# Fitting an antibody Fv to a DUF2185 domain

A lone arginine, set in a helix beside a strip of hydrophobic strand residues, marked this site on a DUF2185 domain-containing protein from the PVC group. The binder was an antibody Fv. Nothing was measured: the complexes were predicted, and every effect on binding was judged from those models.

Target: MAIAPLKPDLPNPWPFDQPPNCAVFTTVHVMRQGKAITHIFHDEDDHGWQFHYPGAKTTSDLMIVALKEIYFHDPTVIEVADLLPGWKAVRSNVGAPWKREKNEPDSPQSTLSQS

Starting Fv: VH: EVQLQQSGPELVQPGASVKISCKTSGYTFTDNYIHWVKQSHGKSLEWIGGISRDYDLTSYKQSFKDKATLTVDKSSSTAYMELNSLTSEDSAVYYCATFPSAYWGQGTLVTVSA VL: DILLTQSPAILSVSPGERVSFSCRASQSVYKKLHWFQQRINGSPRLLIEYATNLVSGIPSRFSGSGSGTDFTLTINSVESEDIADYYCQQFYILSLTFGSGTKLEIK

Computed backbone of the complex, before any changes:
Amino acid sequence: MAIAPLKPDLPNPWPFDQPPNCAVFTTVHVMRQGKAITHIFHDEDDHGWQFHYPGAKTTSDLMIVALKEIYFHDPTVIEVADLLPGWKAVRSNVGAPWKREKNEPDSPQSTLSQS
Amino acid sequence: EVQLQQSGPELVQPGASVKISCKTSGYTFTDNYIHWVKQSHGKSLEWIGGISRDYDLTSYKQSFKDKATLTVDKSSSTAYMELNSLTSEDSAVYYCATFPSAYWGQGTLVTVSA
Amino acid sequence: DILLTQSPAILSVSPGERVSFSCRASQSVYKKLHWFQQRINGSPRLLIEYATNLVSGIPSRFSGSGSGTDFTLTINSVESEDIADYYCQQFYILSLTFGSGTKLEIK
């Protein structure tokens, strides 16, 4: 369970291909409404990262946070820190295994970056 | 409507400390940060640091790590910046701002007497 | 830190002219760059978000272009109310940085 008030030490070495203070996308559902991170996208075009609960439909659902805040929120995301650019990882809940698959062209993430 | 109201101007002696407040109202749901920015007279904007509201995480420009301390009182929706060991080089207008929505306070003038 | 270099430091133009402001980043920030206007005695105001997107309520004479390391803010036909300093800001890395600014003067 990711506990918002905890600030665990960052892994050393840092396992993502972007620095801990890199801007990443997440959703209000994850950060403010207690929903689990179940969908992770590693974008091919900018090597960016996105951390979602299903249901993000518009830019008003998106938040920008530092990548390290995602780790503080849910440390289990490091299980897929090696996800290749252009891929996504999906699980049913925290503790379930991740399923990795190649992301489709014209994904919702691509269209959302172009508001 | 989001508004950021900063505390009033400060005239202080060298070596003293000052604490600037930034009260937010009309909060936008997606904002995650309050950032602080220094602007010396006739000069550009300089980022001091920011504080994440969800985890109270602070981040500082290296040159401000020993100068500024950022805090938040969530019960009053007020962010604070304390500047210590003031010198004339600290005389400036200081802004708070939200991110990513980019609402800015009106600025707080700090004058360190010569 | 990501350095943002704005040039020139001062632009002096006549009303009605087209003017362009340059911002160059020391490394790619993709489109994670904002443009701000600051009038004398005012707080910064967001004009262009994500390098190219005009913010609601900002006059259509303002536009932004570029991605990666080279960015341009353009005012198609300058008006006297546009006298201000203009700053770019990157947010690819959340240790935010601003450019040094370009002052717009009207002849």

Numbering runs sequentially along each chain, not by an antibody scheme. Each variant was built on the running best, and its substitutions were kept only if it took that place.

## Variant 1

Heavy-chain Tyr33 to Ser came with light-chain Tyr50 to Phe. Tyr33 had hydrogen-bonded to target Glu69 and the Ala66 backbone, while Tyr50 only grazed target Phe25 and Ile64.

We'd expect this variant to bind far more weakly than the starting design. No reliable pose emerged. Serine was probably too short to replace the ring, though the light-chain substitution may have contributed.

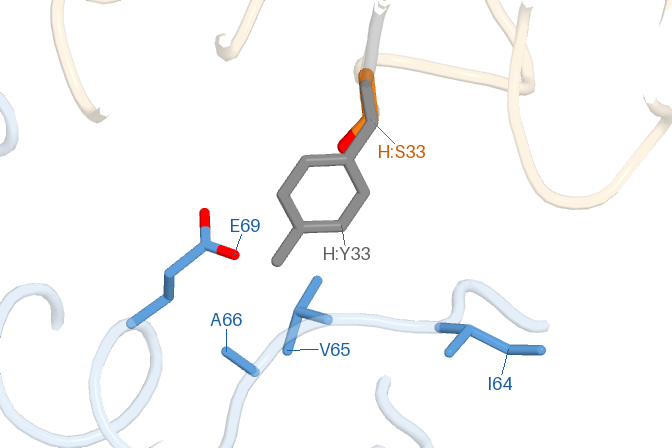
Heavy-chain Tyr33 to Ser near target Ile64, Ala66 and Glu69, with the old side chain gray, the new one orange and target residues blue. The close-ups each come from a single predicted structure, whose polar contacts are dashed; only those that persist from model to model count as bonds in the text.

## Variant 2

Heavy-chain Tyr33 to Trp was paired with heavy-chain Tyr55 to Ile. Tyr33 had engaged target Ala66 and Glu69; Tyr55 had rested on target Met31 and hydrogen-bonded to Lys7 and His73.

Versus the running best, the pair was predicted to bind better, and both were kept. Trp33 and heavy-chain Asn32 now hydrogen-bonded to the target's Ile64 backbone, and Ile55 lay against target Met31 and Met63. Gripping the strand and covering the methionines apparently outweighed the lost hydrogen bonds, including backbone bonds to target Arg32.

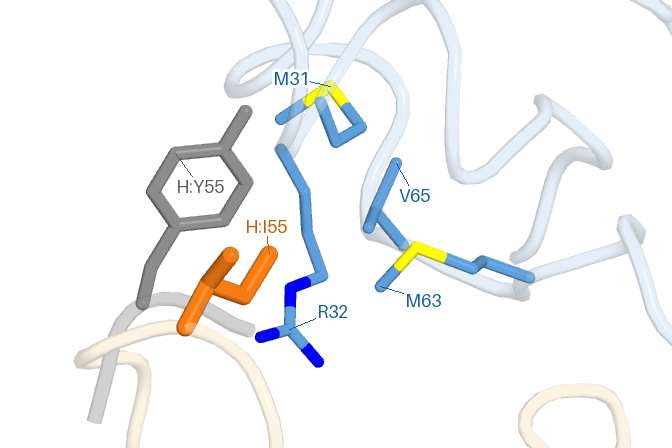
Heavy-chain Tyr55 to Ile beside target Met31, Arg32, Met63 and Val65.

## Variant 3

Heavy-chain Phe29 to Ser accompanied light-chain Leu94 to Tyr. Phe29 had leaned on target Val28 and Arg32. Leu94 had touched target Ala23, Ile64, Val65 and Ala66, with a backbone hydrogen bond to Asn21.

Had these been adopted, the target would be held far more weakly, by prediction. The complex could not be modelled with confidence. Serine may have left a gap, or tyrosine may have crowded the strands.

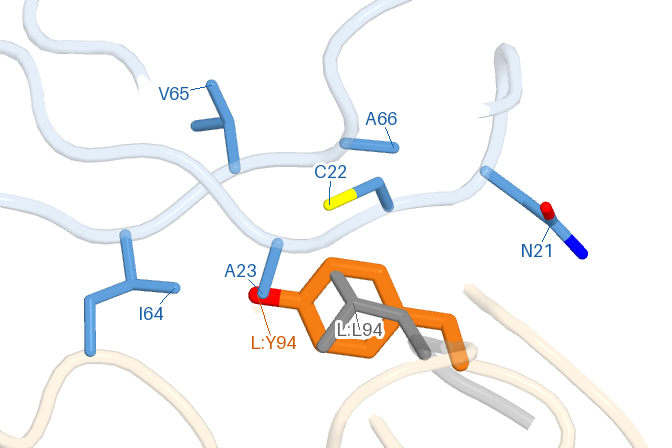
Light-chain Leu94 to Tyr among target Asn21, Ala23 and Ile64 to Ala66.

## Variant 4

The substitutions were heavy-chain Trp33 to Tyr and light-chain Ile93 to Asp. Trp33 had bonded to the target's Ile64 backbone, and Ile93 had covered target Pro19, Asn21 and Cys22.

This variant was expected to bind much less tightly than the running best. The pose shifted, Tyr33 found no stable contact, and Asp93 retained only Asn21. Tyrosine had reached the target in the starting design, so its effect seemed to depend on context. A carboxylate was also a likely mismatch for proline and cysteine.

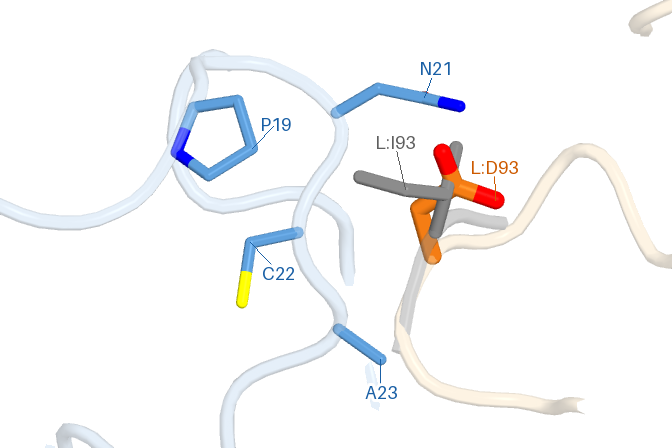
Light-chain Ile93 to Asp next to target Pro19, Asn21 and Cys22.

## Variant 5

Heavy-chain Asp54 to Phe joined light-chain Tyr92 to Ile and Leu94 to Glu. Asp54 had formed a salt bridge with target Arg32, and Leu94 had sat against the target's strands. Tyr92 had hydrogen-bonded to target Gln18, touched Pro19 and Cys22, and paired backbones with Ala23.

Together they made predicted binding far weaker, with no trustworthy pose. Glutamate against hydrophobic residues was one plausible cost; isoleucine's inability to offer Gln18 a side-chain hydrogen bond was another.

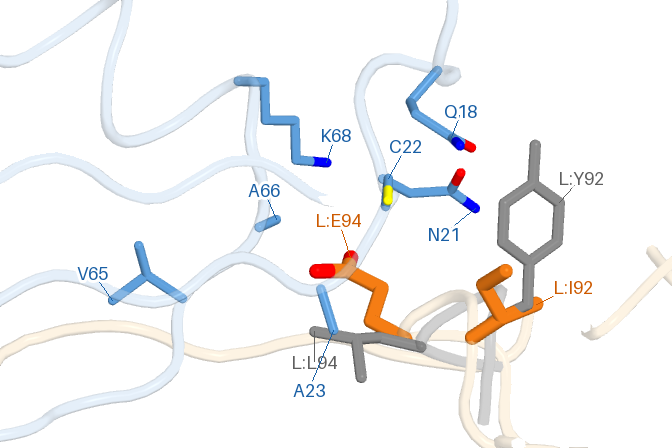
Light-chain Leu94 to Glu and Tyr92 to Ile near target Gln18, Ala23, Val65 and Ala66.

## Variant 6

This variant combined heavy-chain Leu57 to Val, heavy-chain Phe99 to Gly and light-chain Tyr92 to Arg. The old residues had met target Glu69, Ile64 and the Gln18 loop, respectively.

We'd expect much weaker binding than the running best's. The models gave no dependable placement. Both heavy-chain substitutions removed hydrophobic bulk, and flexible arginine may have replaced a flat ring poorly, but the effects could not be separated.

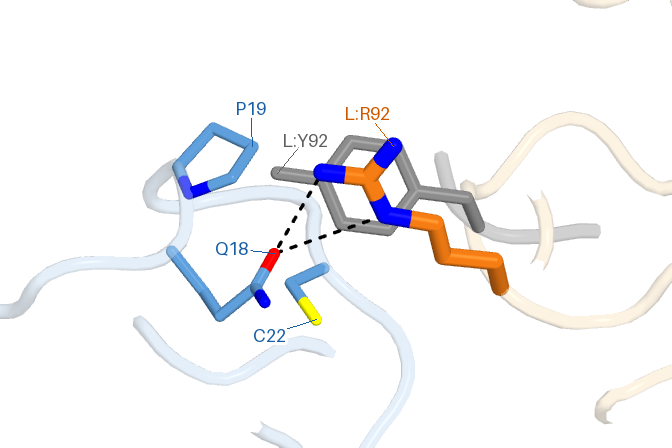
Light-chain Tyr92 to Arg by target Gln18, Pro19 and Cys22.

## Variant 7

Heavy-chain Ile55 to Asp went with light-chain Ile93 to Thr. Ile55 had covered target Met31 and Met63, and Ile93 had lain along target Pro19, Asn21 and Cys22.

Versus the running best, this pair was computed to bind worse. Asp55 left the methionines and sat near the like charge of target Glu69, while heavy-chain Arg53 approached target Arg32. Thr93 touched only Asn21. Repulsion and lost hydrophobic contact probably outweighed a regained backbone bond to Arg32.

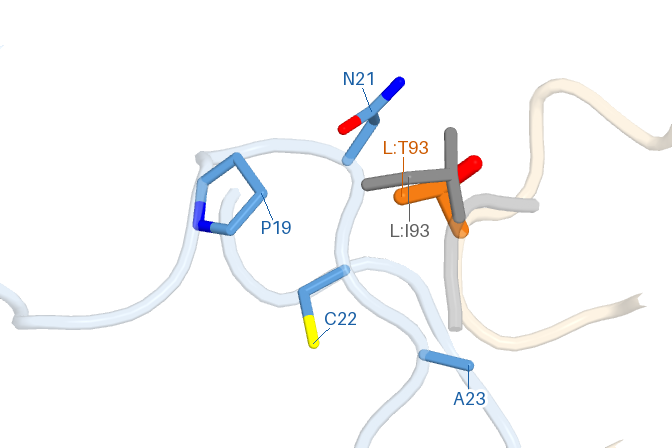
Light-chain Ile93 to Thr alongside target Pro19, Asn21 and Cys22.

## Variant 8

Light-chain Ile93 to Asp and Leu94 to Tyr were tried together. These CDR-L3 neighbours had spanned the target's Pro19 to Ala23 stretch and its Ile64 to Ala66 strand.

With both adopted, the modelled hold on the target would be far weaker. No convincing pose was found. Each had already appeared in a variant that fared badly, suggesting that this spot disliked added charge, added bulk or both.

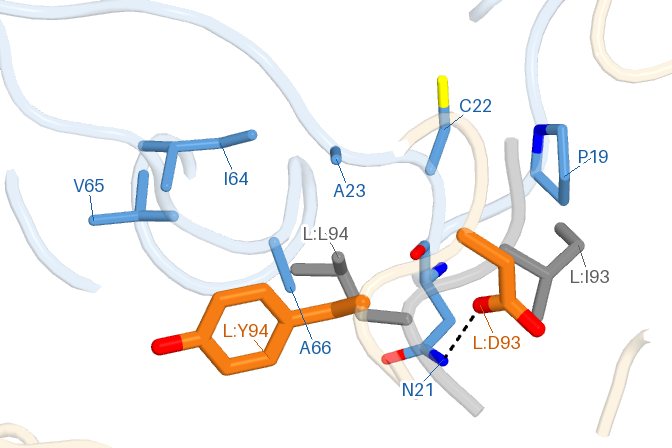
Light-chain Leu94 to Tyr and Ile93 to Asp facing target Pro19, Cys22, Ala23 and Val65.

## Variant 9

Heavy-chain Asn32 to His was combined with light-chain Leu94 to Thr. Asn32 had touched target Met63 and bonded to the Ile64 backbone; Leu94 had contacted target Asn21, Ala23 and Ile64 to Ala66.

The variant was predicted to bind far less tightly than the running best. His32 stayed on Met63 but bonded to the target's Leu62 backbone instead. Thr94 kept the Asn21 bond yet lost Ile64 and Val65. Both thus let go of Ile64, a possible reason for the drop.

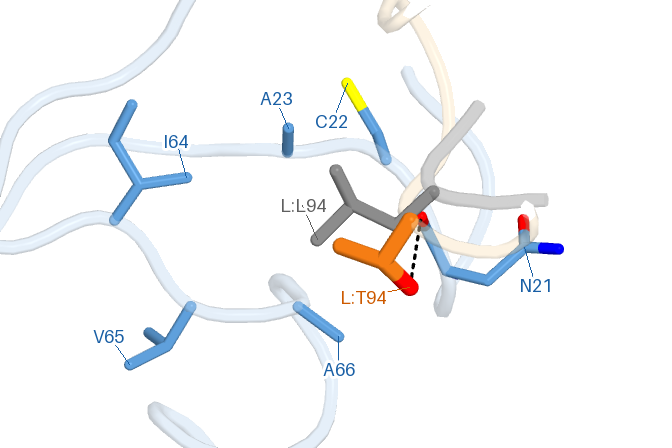
Light-chain Leu94 to Thr near target Asn21, Ala23, Ile64 and Val65.

## Variant 10

Heavy-chain Asn32 to Asp and Trp33 to Tyr came with light-chain Tyr92 to Leu. The heavy-chain pair had bonded to the target's Ile64 backbone, and Tyr92 to target Gln18 and Ala23.

These made computed binding much weaker and left the pose uncertain. Aspartate lacks asparagine's side-chain hydrogen-bond donor, and leucine's side chain cannot hydrogen-bond, so anchors on both chains may have been lost.

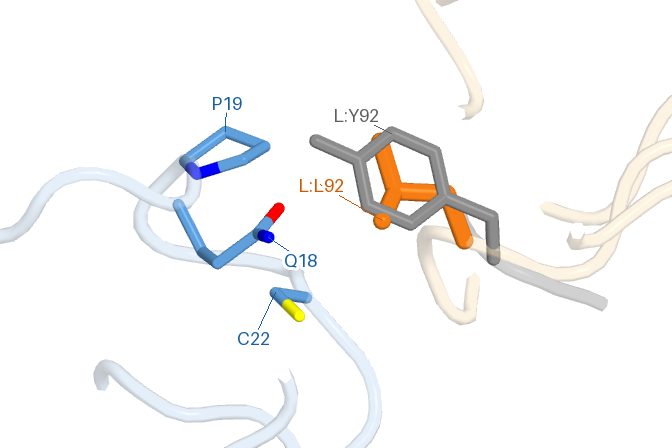
Light-chain Tyr92 to Leu beside target Gln18, Pro19 and Cys22.

## Variant 11

Heavy-chain Asn32 to Met was paired with heavy-chain Leu57 to Phe. Asn32 had engaged target Met63 and Ile64, while Leu57 had rested against target Glu69.

For this variant, we'd expect weaker binding than the running best's. Phe57 added contact with target Met31 and Val65, but Met32 kept only Met63, and heavy-chain Phe29 left target Val28. The extra packing apparently did not repay these losses, notably the hydrogen bond to the strand.

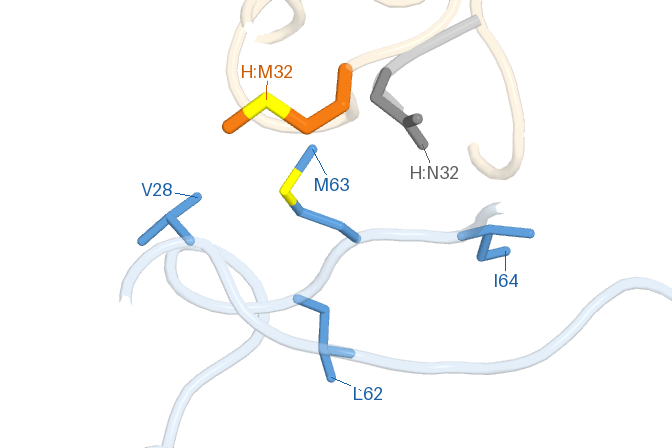
Heavy-chain Asn32 to Met near target Val28, Leu62, Met63 and Ile64.

## Variant 12

Light-chain Phe91 to Ile accompanied light-chain Ile93 to Val. Phe91 had only brushed target Ala23; Ile93 had touched target Pro19, Asn21 and Cys22.

Versus the running best, the pair was predicted to bind better, and both were carried forward. Ile91 remained peripheral. Val93 gave up Pro19 but, unlike aspartate or threonine, kept Cys22. Light-chain Lys32 traded its bond to the target's Ala23 backbone for a salt bridge with Asp46, and light-chain Ser95 bonded to target Asn21. Smaller hydrophobic side chains may have let the light chain settle into these contacts.

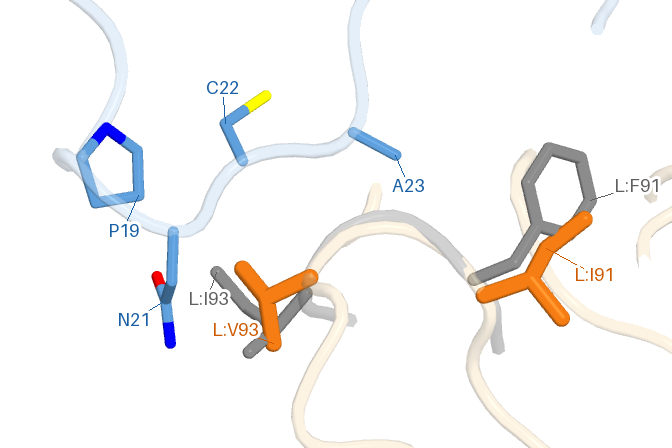
Light-chain Ile93 to Val and Phe91 to Ile by target Pro19, Asn21, Cys22 and Ala23.

## Variant 13

Three light-chain substitutions came together: Tyr30 to Leu, Tyr50 to Leu and Leu94 to Val. Tyr30 had lain on target Asp46 and His47, Tyr50 had skimmed target Ser115, and Leu94 had met target Asn21, Ala23, Val65 and Ala66.

Were these adopted, the predicted grip would be far weaker. No credible pose resulted. Losing the Tyr30 ring or shortening Leu94 seemed likelier causes than changing the marginal Tyr50.

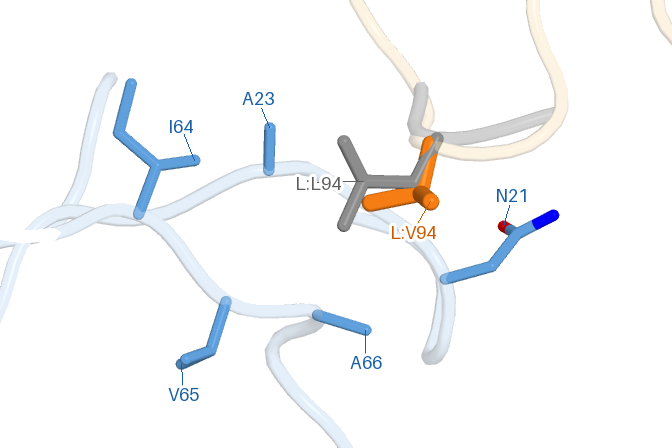
Light-chain Leu94 to Val among target Asn21, Ala23, Val65 and Ala66.

## Variant 14

Heavy-chain Asp54 to Val joined light-chain Tyr92 to His and Leu96 to Ala. Asp54 had salt-bridged target Arg32, and Tyr92 had engaged target Gln18, Pro19, Cys22 and Ala23. Leu96 had no lasting target contact.

This variant was expected to bind more tightly, and it became the running best. Val54 packed against target Arg32 and Met63, with heavy-chain Ile55 also reaching Arg32. His92 shed its packing but preserved the Gln18 and Ala23 hydrogen bonds. Light-chain Leu94 left target Ala23 and Val65, and heavy-chain Phe99 moved from target Ile64 to Ala23.

Hydrophobic contact with the arginine's long side chain may have made up for the salt bridge. Ala96 stayed clear of the target, so the contacts did not explain any role it had.

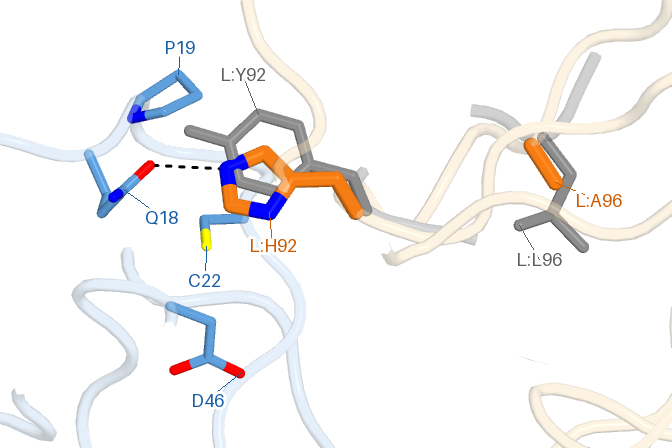
Light-chain Tyr92 to His and Leu96 to Ala, with target Gln18, Pro19, Cys22 and Asp46.

## Variant 15

Heavy-chain Ile55 to Tyr came with heavy-chain Phe99 to Ile. Ile55 had covered target Met31, Arg32 and Met63, and Phe99 had touched target Ala23.

The pair made predicted binding far weaker. Tyr55 kept those contacts and added a bond to the Met31 backbone, but heavy-chain Val54 lost Arg32 and Ile99 made no persistent contact. The larger ring may have displaced its neighbour, or isoleucine may have fallen short of the target.

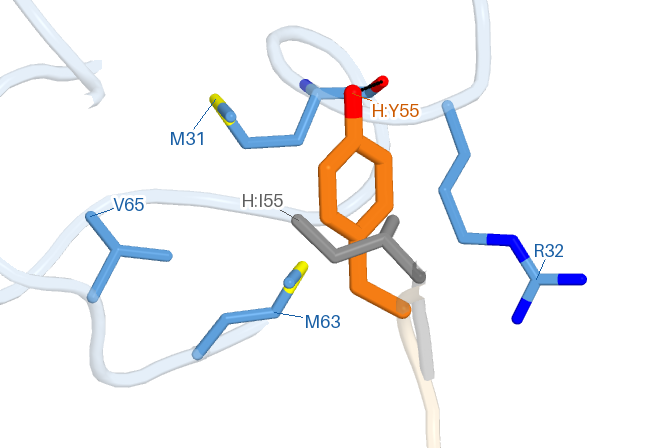
Heavy-chain Ile55 to Tyr against target Met31, Arg32, Met63 and Val65.

## What this target wants

The best design overall was variant 14, with a confidently modelled interface and predicted binding far stronger than the start's. It carried heavy-chain Trp33, Val54 and Ile55, and light-chain Ile91, His92, Val93 and Ala96.

Final Fv: VH: EVQLQQSGPELVQPGASVKISCKTSGYTFTDNWIHWVKQSHGKSLEWIGGISRVIDLTSYKQSFKDKATLTVDKSSSTAYMELNSLTSEDSAVYYCATFPSAYWGQGTLVTVSA VL: DILLTQSPAILSVSPGERVSFSCRASQSVYKKLHWFQQRINGSPRLLIEYATNLVSGIPSRFSGSGSGTDFTLTINSVESEDIADYYCQQIHVLSATFGSGTKLEIK

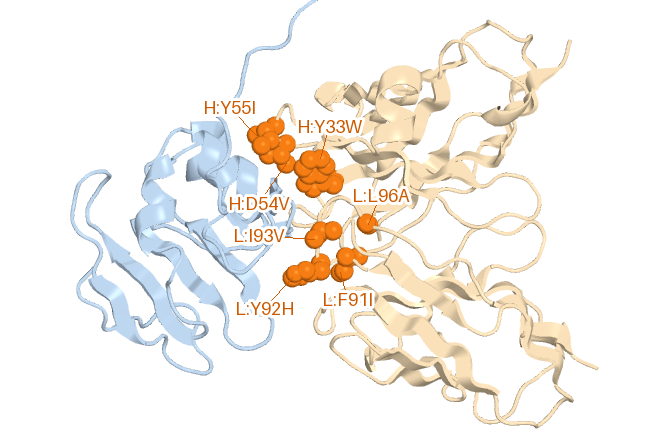
The final complex, with the target pale blue, the binder pale orange and side chains that differ from the start as orange spheres.

No substitution was tested alone, so these preferences are inferences from combinations.

On the heavy chain, the predictions favored Asn32 and Trp33 as hydrogen-bond partners for the target's Ile64 backbone. They favored compact, branched hydrophobic residues at 54 and 55 over target Met31, Arg32 and Met63, with phenylalanine retained at 29 and 99.

On the light chain, they favored a hydrogen-bonding ring at 92 for target Gln18, a small hydrophobic residue at 93 against Cys22, and backbone bonds from 92 and 94 to Ala23 and Asn21. Tyr30 and Lys32 suited the target's Asp46 loop. Leucine remained the choice at 94, although only its backbone bond persisted in the final model.

The predictions argued against an acid at heavy-chain 55 near target Glu69, polar or charged side chains at light-chain 93, aliphatic ones at light-chain 92, and replacing heavy-chain Asn32 or light-chain Leu94.